Scientist: The target is a Gfo/Idh/MocA family protein from Lactococcus.

Target sequence: MLKIGIMGAAKIVPRFVAGVKESGQAEVTGIAARNKEKAQKTALELEIPQVYDDYASLVNAAEIDLIYIPLINKQHYPQAKMALEAGKNVLLEKPFTLTLEESQELFKIANEKNLFLMEAQKSVFLPVMPKSKNGLMPMKLVKYLVLQ

Starting binder: SQEEIEQALVKEIISLAKIVIEKGKEEVAQAAKEKIEEILKGINYNNRLAAFLKIMKLFVAQRKKKNYRAVELLKILGTTVFTGVEEAYAEENQ

The predicted pose of the binder on its target:
């Protein structure tokens, strides 16, 4: 079972946790946030078993495989670096705050440690339903994919 | 049902992902990657996330081995889940 730690109590977190639970493929086992009271409330509402005192405690938890960073702020670089150096895979939500130099350093760390780092410069590939005559994907394509 | 169709599509993504990850001919891996990208356009957020998490689990299990194809594939999947898709929700500034 893939174990996920969440770094930050952002508005997107409930949707992410619900998707993880529905997948049956992973478990959100821990959360930390700058506002500890908000992290505790979020963990109670979403049934996250562990609230960590700080980001360092979260990324050093041996059970965690992947750190999800759902915030768009200038803390992405130090947050991602801390997690990668602790040997954790990192998933950054909308990482537009990284400089080129910061991004290059983070990817170098990830590569050296054989870790996954998702850092999107821009969402150039969005799975938006194409606007066509009806604004939906043709059912012919969906049927074809199912039948294979 | 529609959910049954999408679950079958997720299973197909996982089968194709194994082809991408294997050390085989690059054009076969590229063709499988392109098919995965096409399927991802036709399934919902939760099933794109499920596909990403299944492949991430495989990657974590093999982490001691460098696998650039697996990393590339995870980036493709992740861009369909974790960027731009959530713009309909107000971003929280901390």
């Amino acid at each position: 079972m893939l174990k996920i730690g969440i770094m930050g109590a952002a508005k997107i977190v409930p949707r992410f946790v619900a998707g993880v639970k529905e997948s049956g493929q992973a478990e959100v086992t821990g959360i930390a946030a700058r506002n500890k009271e908000k992290a505790q409330k979020t963990a109670l509402e979403l049934e996250i078993p562990q609230v960590y005192d700080d980001y360092a405690s979260l990324v050093n938890a041996a059970e965690i495989d992947l750190i999800y960073i759902p915030l768009i702020n200038k803390q992405h670089y130090p947050q991602a670096k801390m997690a990668l150096e602790a040997g954790k895979n990192v998933l950054l939500e909308k990482p537009f705050t990284l400089t080129l130099e910061e991004s290059q350093e983070l990817f170098k760390i990830a590569n050296e440690k054989n870790l996954f780092l998702m850092e999107a410069q821009k969402s150039v590939f969005l799975p938006v339903m194409p606007k066509s005559k009806n604004g939906l994907m043709p059912m012919k394509l969906v049927k074809y994919l199912v039948l294979q | 049902s529609q959910e049954e169709i999408e679950q079958a599509l997720v299973k197909e993504i996982i089968s194709l992902a194994k082809i991408v990850i294997e050390k085989g001919k690059e054009e076969v891996a590229q063709a499988a990657k392109e098919k995965i990208e096409e399927i991802l356009k036709g399934i919902n957020y939760n099933n794109r996330l499920a596909a990403f998490l299944k492949i991430m689990k495989l990657f974590v299990a093999q982490r001691k081995k460098k696998n650039y194809r697996a990393v590339e594939l995870l980036k493709i999947l992740g861009t369909t889940v974790f960027t731009g898709v959530e713009e309909a929700y107000a971003e929280e500034n901390q």

All structures and binding effects here come from computation rather than measurement.

What do the binder mutations M56->A and V71->M do?

Colleague: M56, in helix 3, rests against target L2, L66 and F116, while V71, in helix 4, only grazes F116. The design ranks worse, so the starting binder remains the incumbent. The pose shifts and M71 reaches target N114, but A56 keeps only F116. The short alanine probably leaves a hydrophobic patch underfilled.

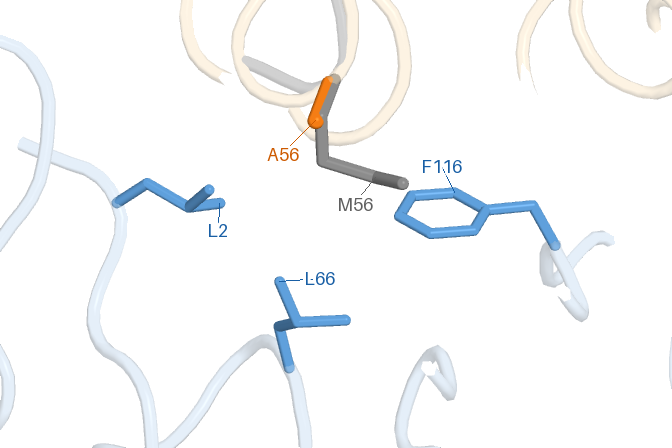
M56->A beside target L2, L66 and F116, with the old side chain gray, the new one orange and target residues blue. The close-ups each come from a single predicted structure, whose polar contacts are dashed; some don't hold up in repeat predictions, and the text doesn't count them.

Scientist: What about L74->D with Q94->L?

Colleague: L74, in helix 4, lies against target F116, and the terminal Q94 against target L71. Predicted affinity falls sharply, and no reliable binding arrangement emerges. Burying a carboxylate beside a phenyl ring could be costly, though either mutation may contribute.

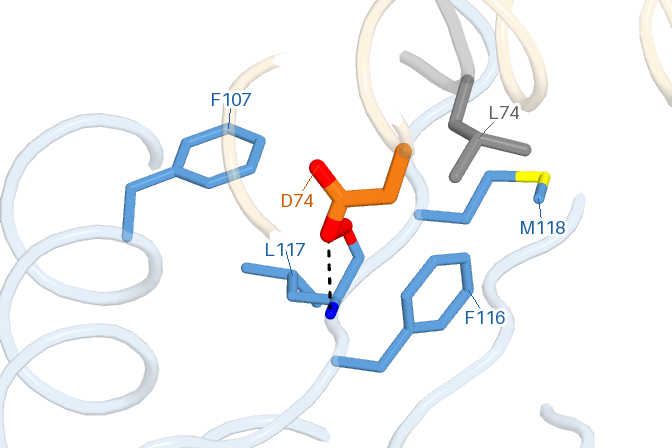
L74->D with target F107, F116, L117 and M118.

Scientist: And L74->I, paired with R48->D?

Colleague: This again replaces the leucine on target F116, while R48, in helix 3, has no lasting contact. The design ranks worse. The binder sits differently, with I74 against target N114 and L115. Hydrophobicity alone may not suffice at 74, but the charge reversal at 48 could also matter.

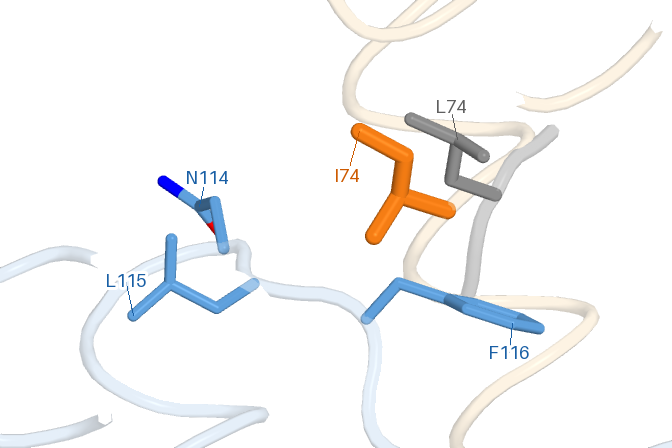
L74->I with target N114, L115 and F116.

Scientist: How do K41->V and F59->N fare?

Colleague: K41, in helix 2, brushes target M137, and F59, in helix 3, covers target L115 and F116. Predicted affinity falls. V41 and N59 merely skim target G135 and N89, respectively. In the shifted pose, binder Y45, F52 and M56 lose target R15, L91 and L66, despite gains elsewhere. Removing the ring plausibly unseats helix 3.

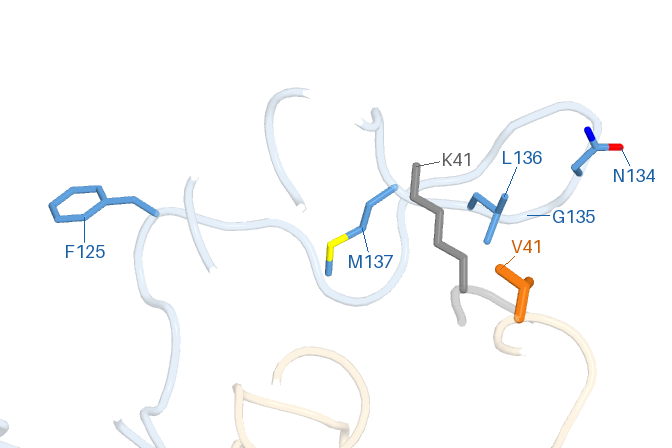
K41->V near target G135, L136 and M137.

Scientist: Suppose K41->W, N46->K and F52->Y come together.

Colleague: K41 lightly touches target M137. In helix 3, N46 hydrogen-bonds to target E22, and F52 nestles against target L91 and F116. This design ranks far worse, with no dependable pose. Tyrosine's hydroxyl may suit that nonpolar patch poorly, but its effect cannot be separated from the others.

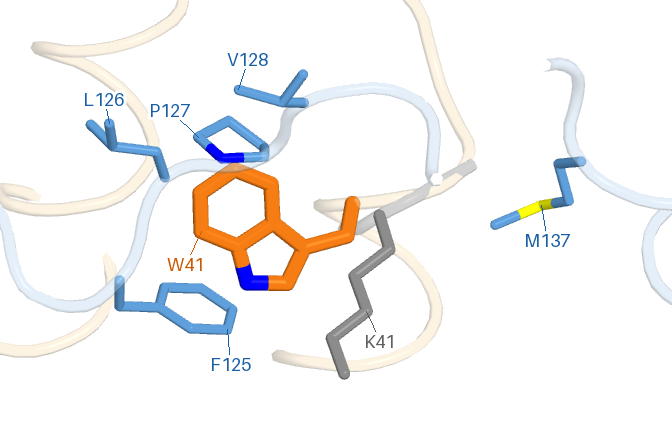
K41->W near target F125, L126, P127 and M137.

Scientist: What happens with F59->Q, L74->H and E91->M?

Colleague: F59 and L74 share target F116, with F59 also on L115, and E91, in helix 4, grazes target I72. The design is predicted to bind far worse, and its placement is uncertain. More polar side chains around F116 probably weaken the hydrophobic packing.

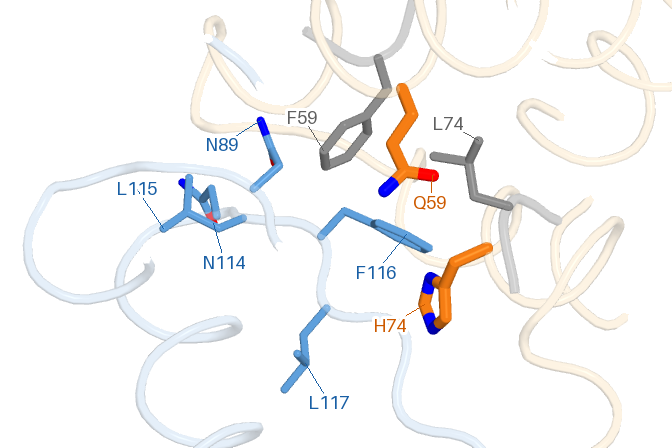
F59->Q and L74->H with target N89, N114, L115 and F116.

Scientist: Take L40->M, R48->K and K66->S.

Colleague: L40, in helix 2, and R48 make no persistent contact, while the loop residue K66 leans on target N114. Predicted affinity is about unchanged, and the incumbent stays. S66 makes a backbone hydrogen bond to N114. As the pose shifts, binder L49 gains target F16 and binder E92 forms a salt bridge with target R34, but binder F52 leaves F116. Gains and losses may cancel.

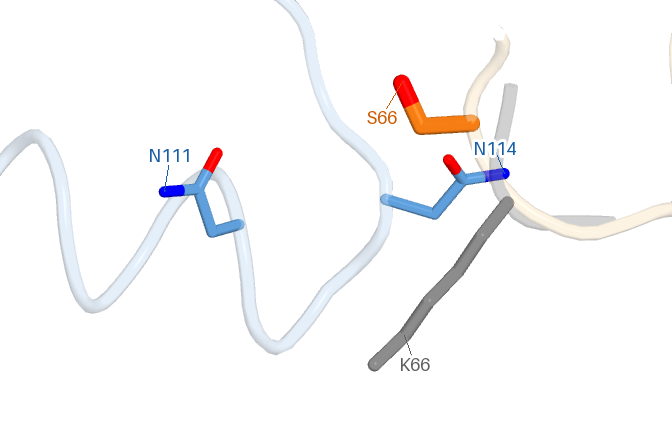
K66->S beside target N111 and N114.

Scientist: What comes of E38->G and E87->R?

Colleague: E38, in helix 2, has no regular partner, and E87, in helix 4, just reaches target K94. The design ranks about the same and is not kept. In a shifted pose, R87 touches target I12 and forms a salt bridge with target E93. The cost of shedding water, or of glycine in a helix, might offset that pairing.

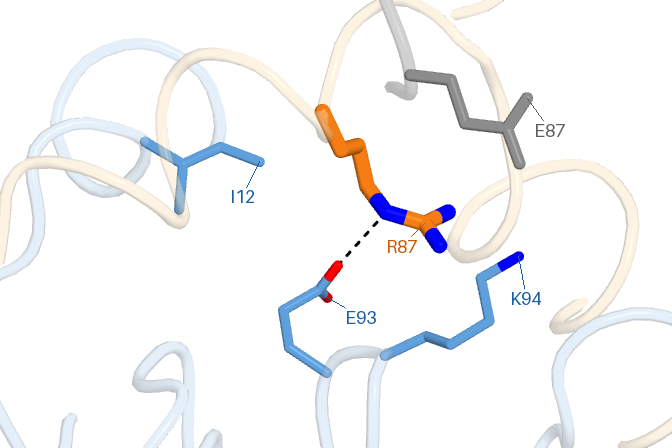
E87->R with target I12, E93 and K94.

Scientist: How about K35->Q and A50->L?

Colleague: K35, in helix 2, lacks a stable contact, and A50, in helix 3, sits on target S23. Predicted affinity rises, making this the incumbent. L50 spans target S23 and Q25, while Q35 stays unengaged. The pose adjusts, bringing binder L49 onto target F16 and giving binder F82 a hydrogen bond with target K94 between their backbones. Leucine's longer reach is the likelier cause, though it is not isolated.

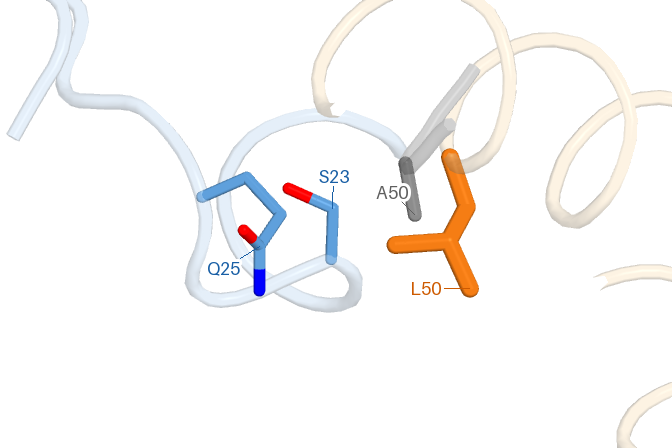
A50->L beside target S23 and Q25.

Scientist: From there, what do F52->R and K57->Y give?

Colleague: F52 contacts target L91 and F116. K57, also in helix 3, lies along target L2 and Q25 and hydrogen-bonds to the latter. The design ranks far worse and cannot be placed reliably. It likely puts a charge in a greasy site while disturbing that hydrogen bond.

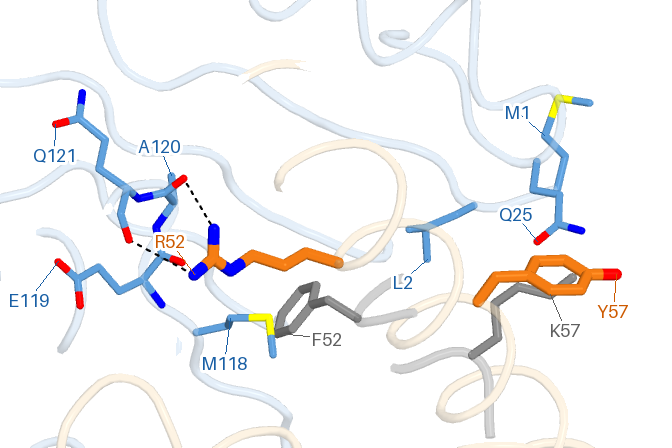
F52->R and K57->Y with target L2, Q25, M118 and E119.

Scientist: And K66->M with A90->Y?

Colleague: In this incumbent, K66 only brushes target N111 and N114, and A90, in helix 4, has no steady partner. The design is predicted to bind better, so both mutations carry forward. With a shift in pose, M66 settles against target N111, N114 and L115, making a backbone hydrogen bond to N114, and binder M56 gains target N89. Y90 finds no lasting contact, which suggests that the flexible, uncharged methionine contributes more.

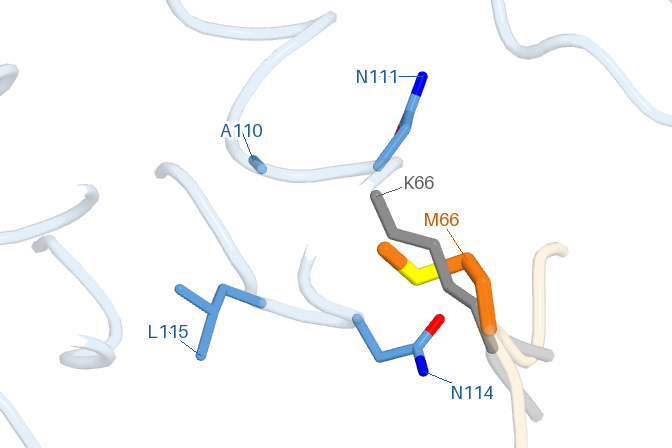
K66->M with target A110, N111, N114 and L115.

Scientist: What follows from K57->L and K65->E?

Colleague: K57 touches target L2 and hydrogen-bonds to target Q25, while K65, ending helix 3, skims target N114. Predicted affinity falls steeply, leaving no trustworthy pose. Leucine's side chain cannot form that bond. Together with the tyrosine design, this hints that lysine's slender shape and charged tip matter, although both designs carry another mutation.

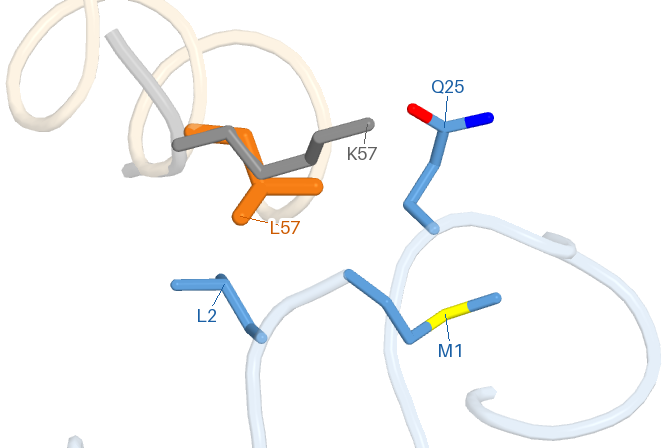
K57->L near target M1, L2 and Q25.

Scientist: Consider K54->M and E86->Q.

Colleague: K54, in helix 3, rests on target Q25. E86, in helix 4, has no consistent contact in the incumbent. The pair ranks far worse. M54 still touches Q25, and Q86 hydrogen-bonds to target E93 and the backbone of target K94. However, binder L49 loses target F16, binder K75 loses target F116, and binder F82 loses its bond to K94. Those losses may outweigh the new bonds.

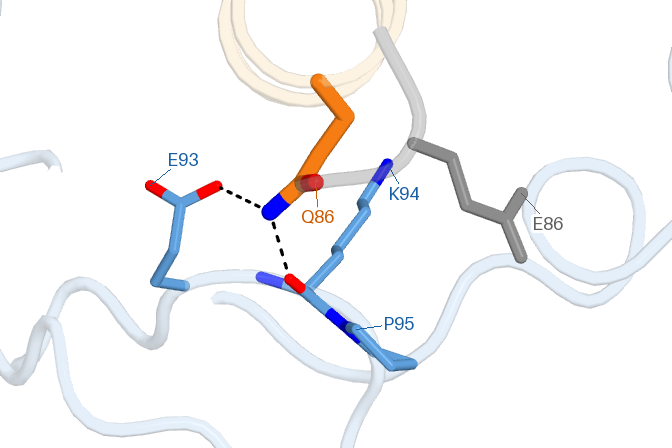
E86->Q with target E93, K94 and P95.

Scientist: What about M56->L and F59->M?

Colleague: M56 fits among target L2, L66, N89 and F116, and F59 covers target L115 and F116. The design is predicted to bind far worse, with its position unresolved. Both replacements remain hydrophobic, so this patch seems to need particular shapes too.

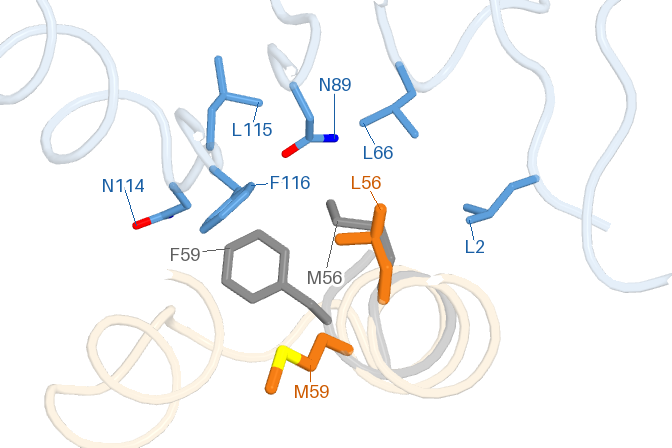
M56->L and F59->M with target L2, L66, N89, L115 and F116.

Scientist: How does the binder respond to E22->K, I43->L and K54->M?

Colleague: Its own E22, in helix 1, and I43, in a loop, have no regular target contacts, whereas K54 touches target Q25. Predicted affinity falls a long way. M54 retains Q25, but the pose moves: binder M56 loses target L66, M66 loses its bond to target N114, and K75 leaves target F116. K54->M is suspect because both designs containing it fare badly, though its own contact does not explain why.

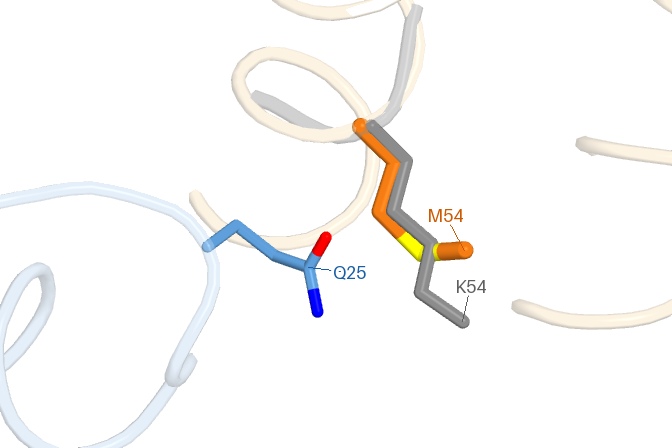
K54->M beside target Q25.

Scientist: What do Q35->R, N46->D and G84->S do?

Colleague: Q35 has no steady partner, N46 hydrogen-bonds to target E22, and G84, in helix 4, makes a backbone hydrogen bond to target E93. The design ranks far worse, without a credible pose. Aspartate could repel E22, but the design with lysine at 46 also fares badly, so charge alone is a doubtful explanation.

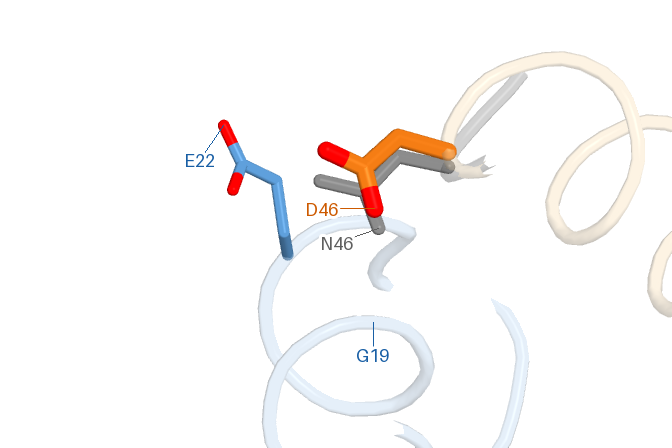
N46->D near target G19 and E22.

Scientist: And K41->P, G78->L and E86->Q?

Colleague: Neither K41 nor E86 holds a lasting contact in the incumbent, and G78, in helix 4, grazes target M118. Predicted affinity rises greatly, and this becomes the incumbent. L78 presses against target F116. Q86 lies against target E93 and K94, hydrogen-bonding to E93 and the backbone of target L92. P41 makes no steady contact.

The pose shifts too. Binder Q30 reaches target L126, and binder N46 switches its hydrogen bond from target E22 to R15. Binder R63 bonds to the backbone of target N114, while M66 gives up its bond to that residue. Leucine plausibly adds hydrophobic burial and steadies the helix, though proline could act indirectly. E86->Q also occurs in a far worse design, so any benefit appears to depend on context.

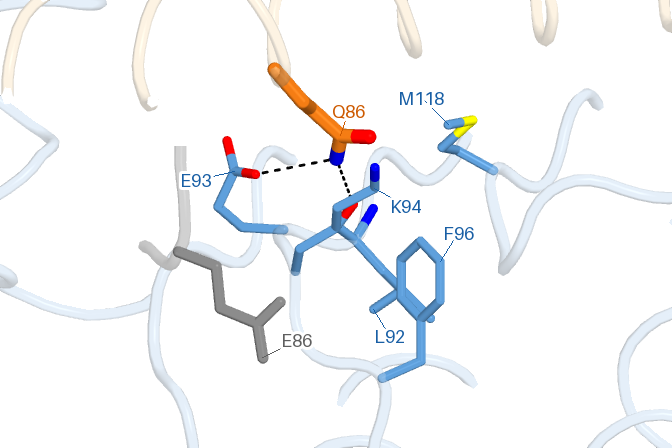
E86->Q with target L92, E93, K94, F96 and M118.

Scientist: Which design is best overall?

Colleague: This incumbent, which ranks far better than the start and has a confidently predicted interface. It carries K35->Q, K41->P, A50->L, K66->M, G78->L, E86->Q and A90->Y.

Final sequence: SQEEIEQALVKEIISLAKIVIEKGKEEVAQAAKEQIEEILPGINYNNRLLAFLKIMKLFVAQRKKMNYRAVELLKILLTTVFTGVQEAYYEENQ

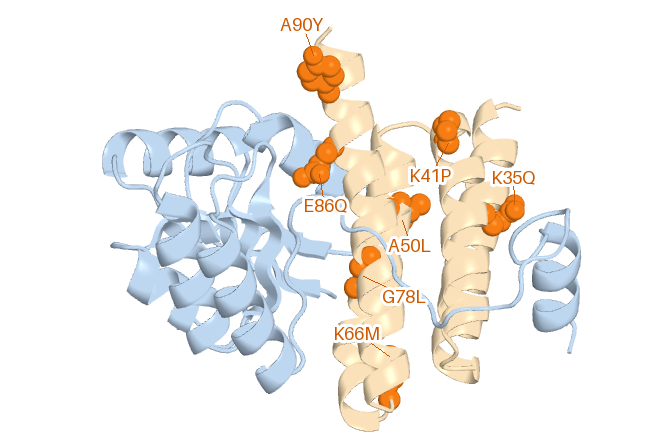
The whole final complex, with the target pale blue, the binder pale orange and side chains that differ from the start as orange spheres.

Scientist: What does this target want from a binder?

Colleague: The predictions favor well-fitted hydrophobic side chains on helices 3 and 4. Binder F52, M56, F59 and L78 surround target F116, and binder F82 covers target F16, L91 and M118. Leucines at binder 49, 50 and 53 line the target stretch from F16 to A26. Methionine at binder 66 also accompanies a gain.

Around that core, they favor hydrogen-bonding side chains: asparagine at 46 for target R15, lysine at 57 for target Q25, arginine at 63 for target N114, lysine at 75 for target N111 and L115, and, in the final pose, glutamine at 86 for target L92 and E93.

They disfavor more polar or charged residues at binder 52, 59 and 74, and replacing N46, K54 or K57. Even hydrophobic swaps at 56, 59 and 74 accompany losses. Because the mutations come in groups, each preference is an inference, but overall the predictions favor keeping the core's shapes and enlarging small residues beside it, as at 50 and 78.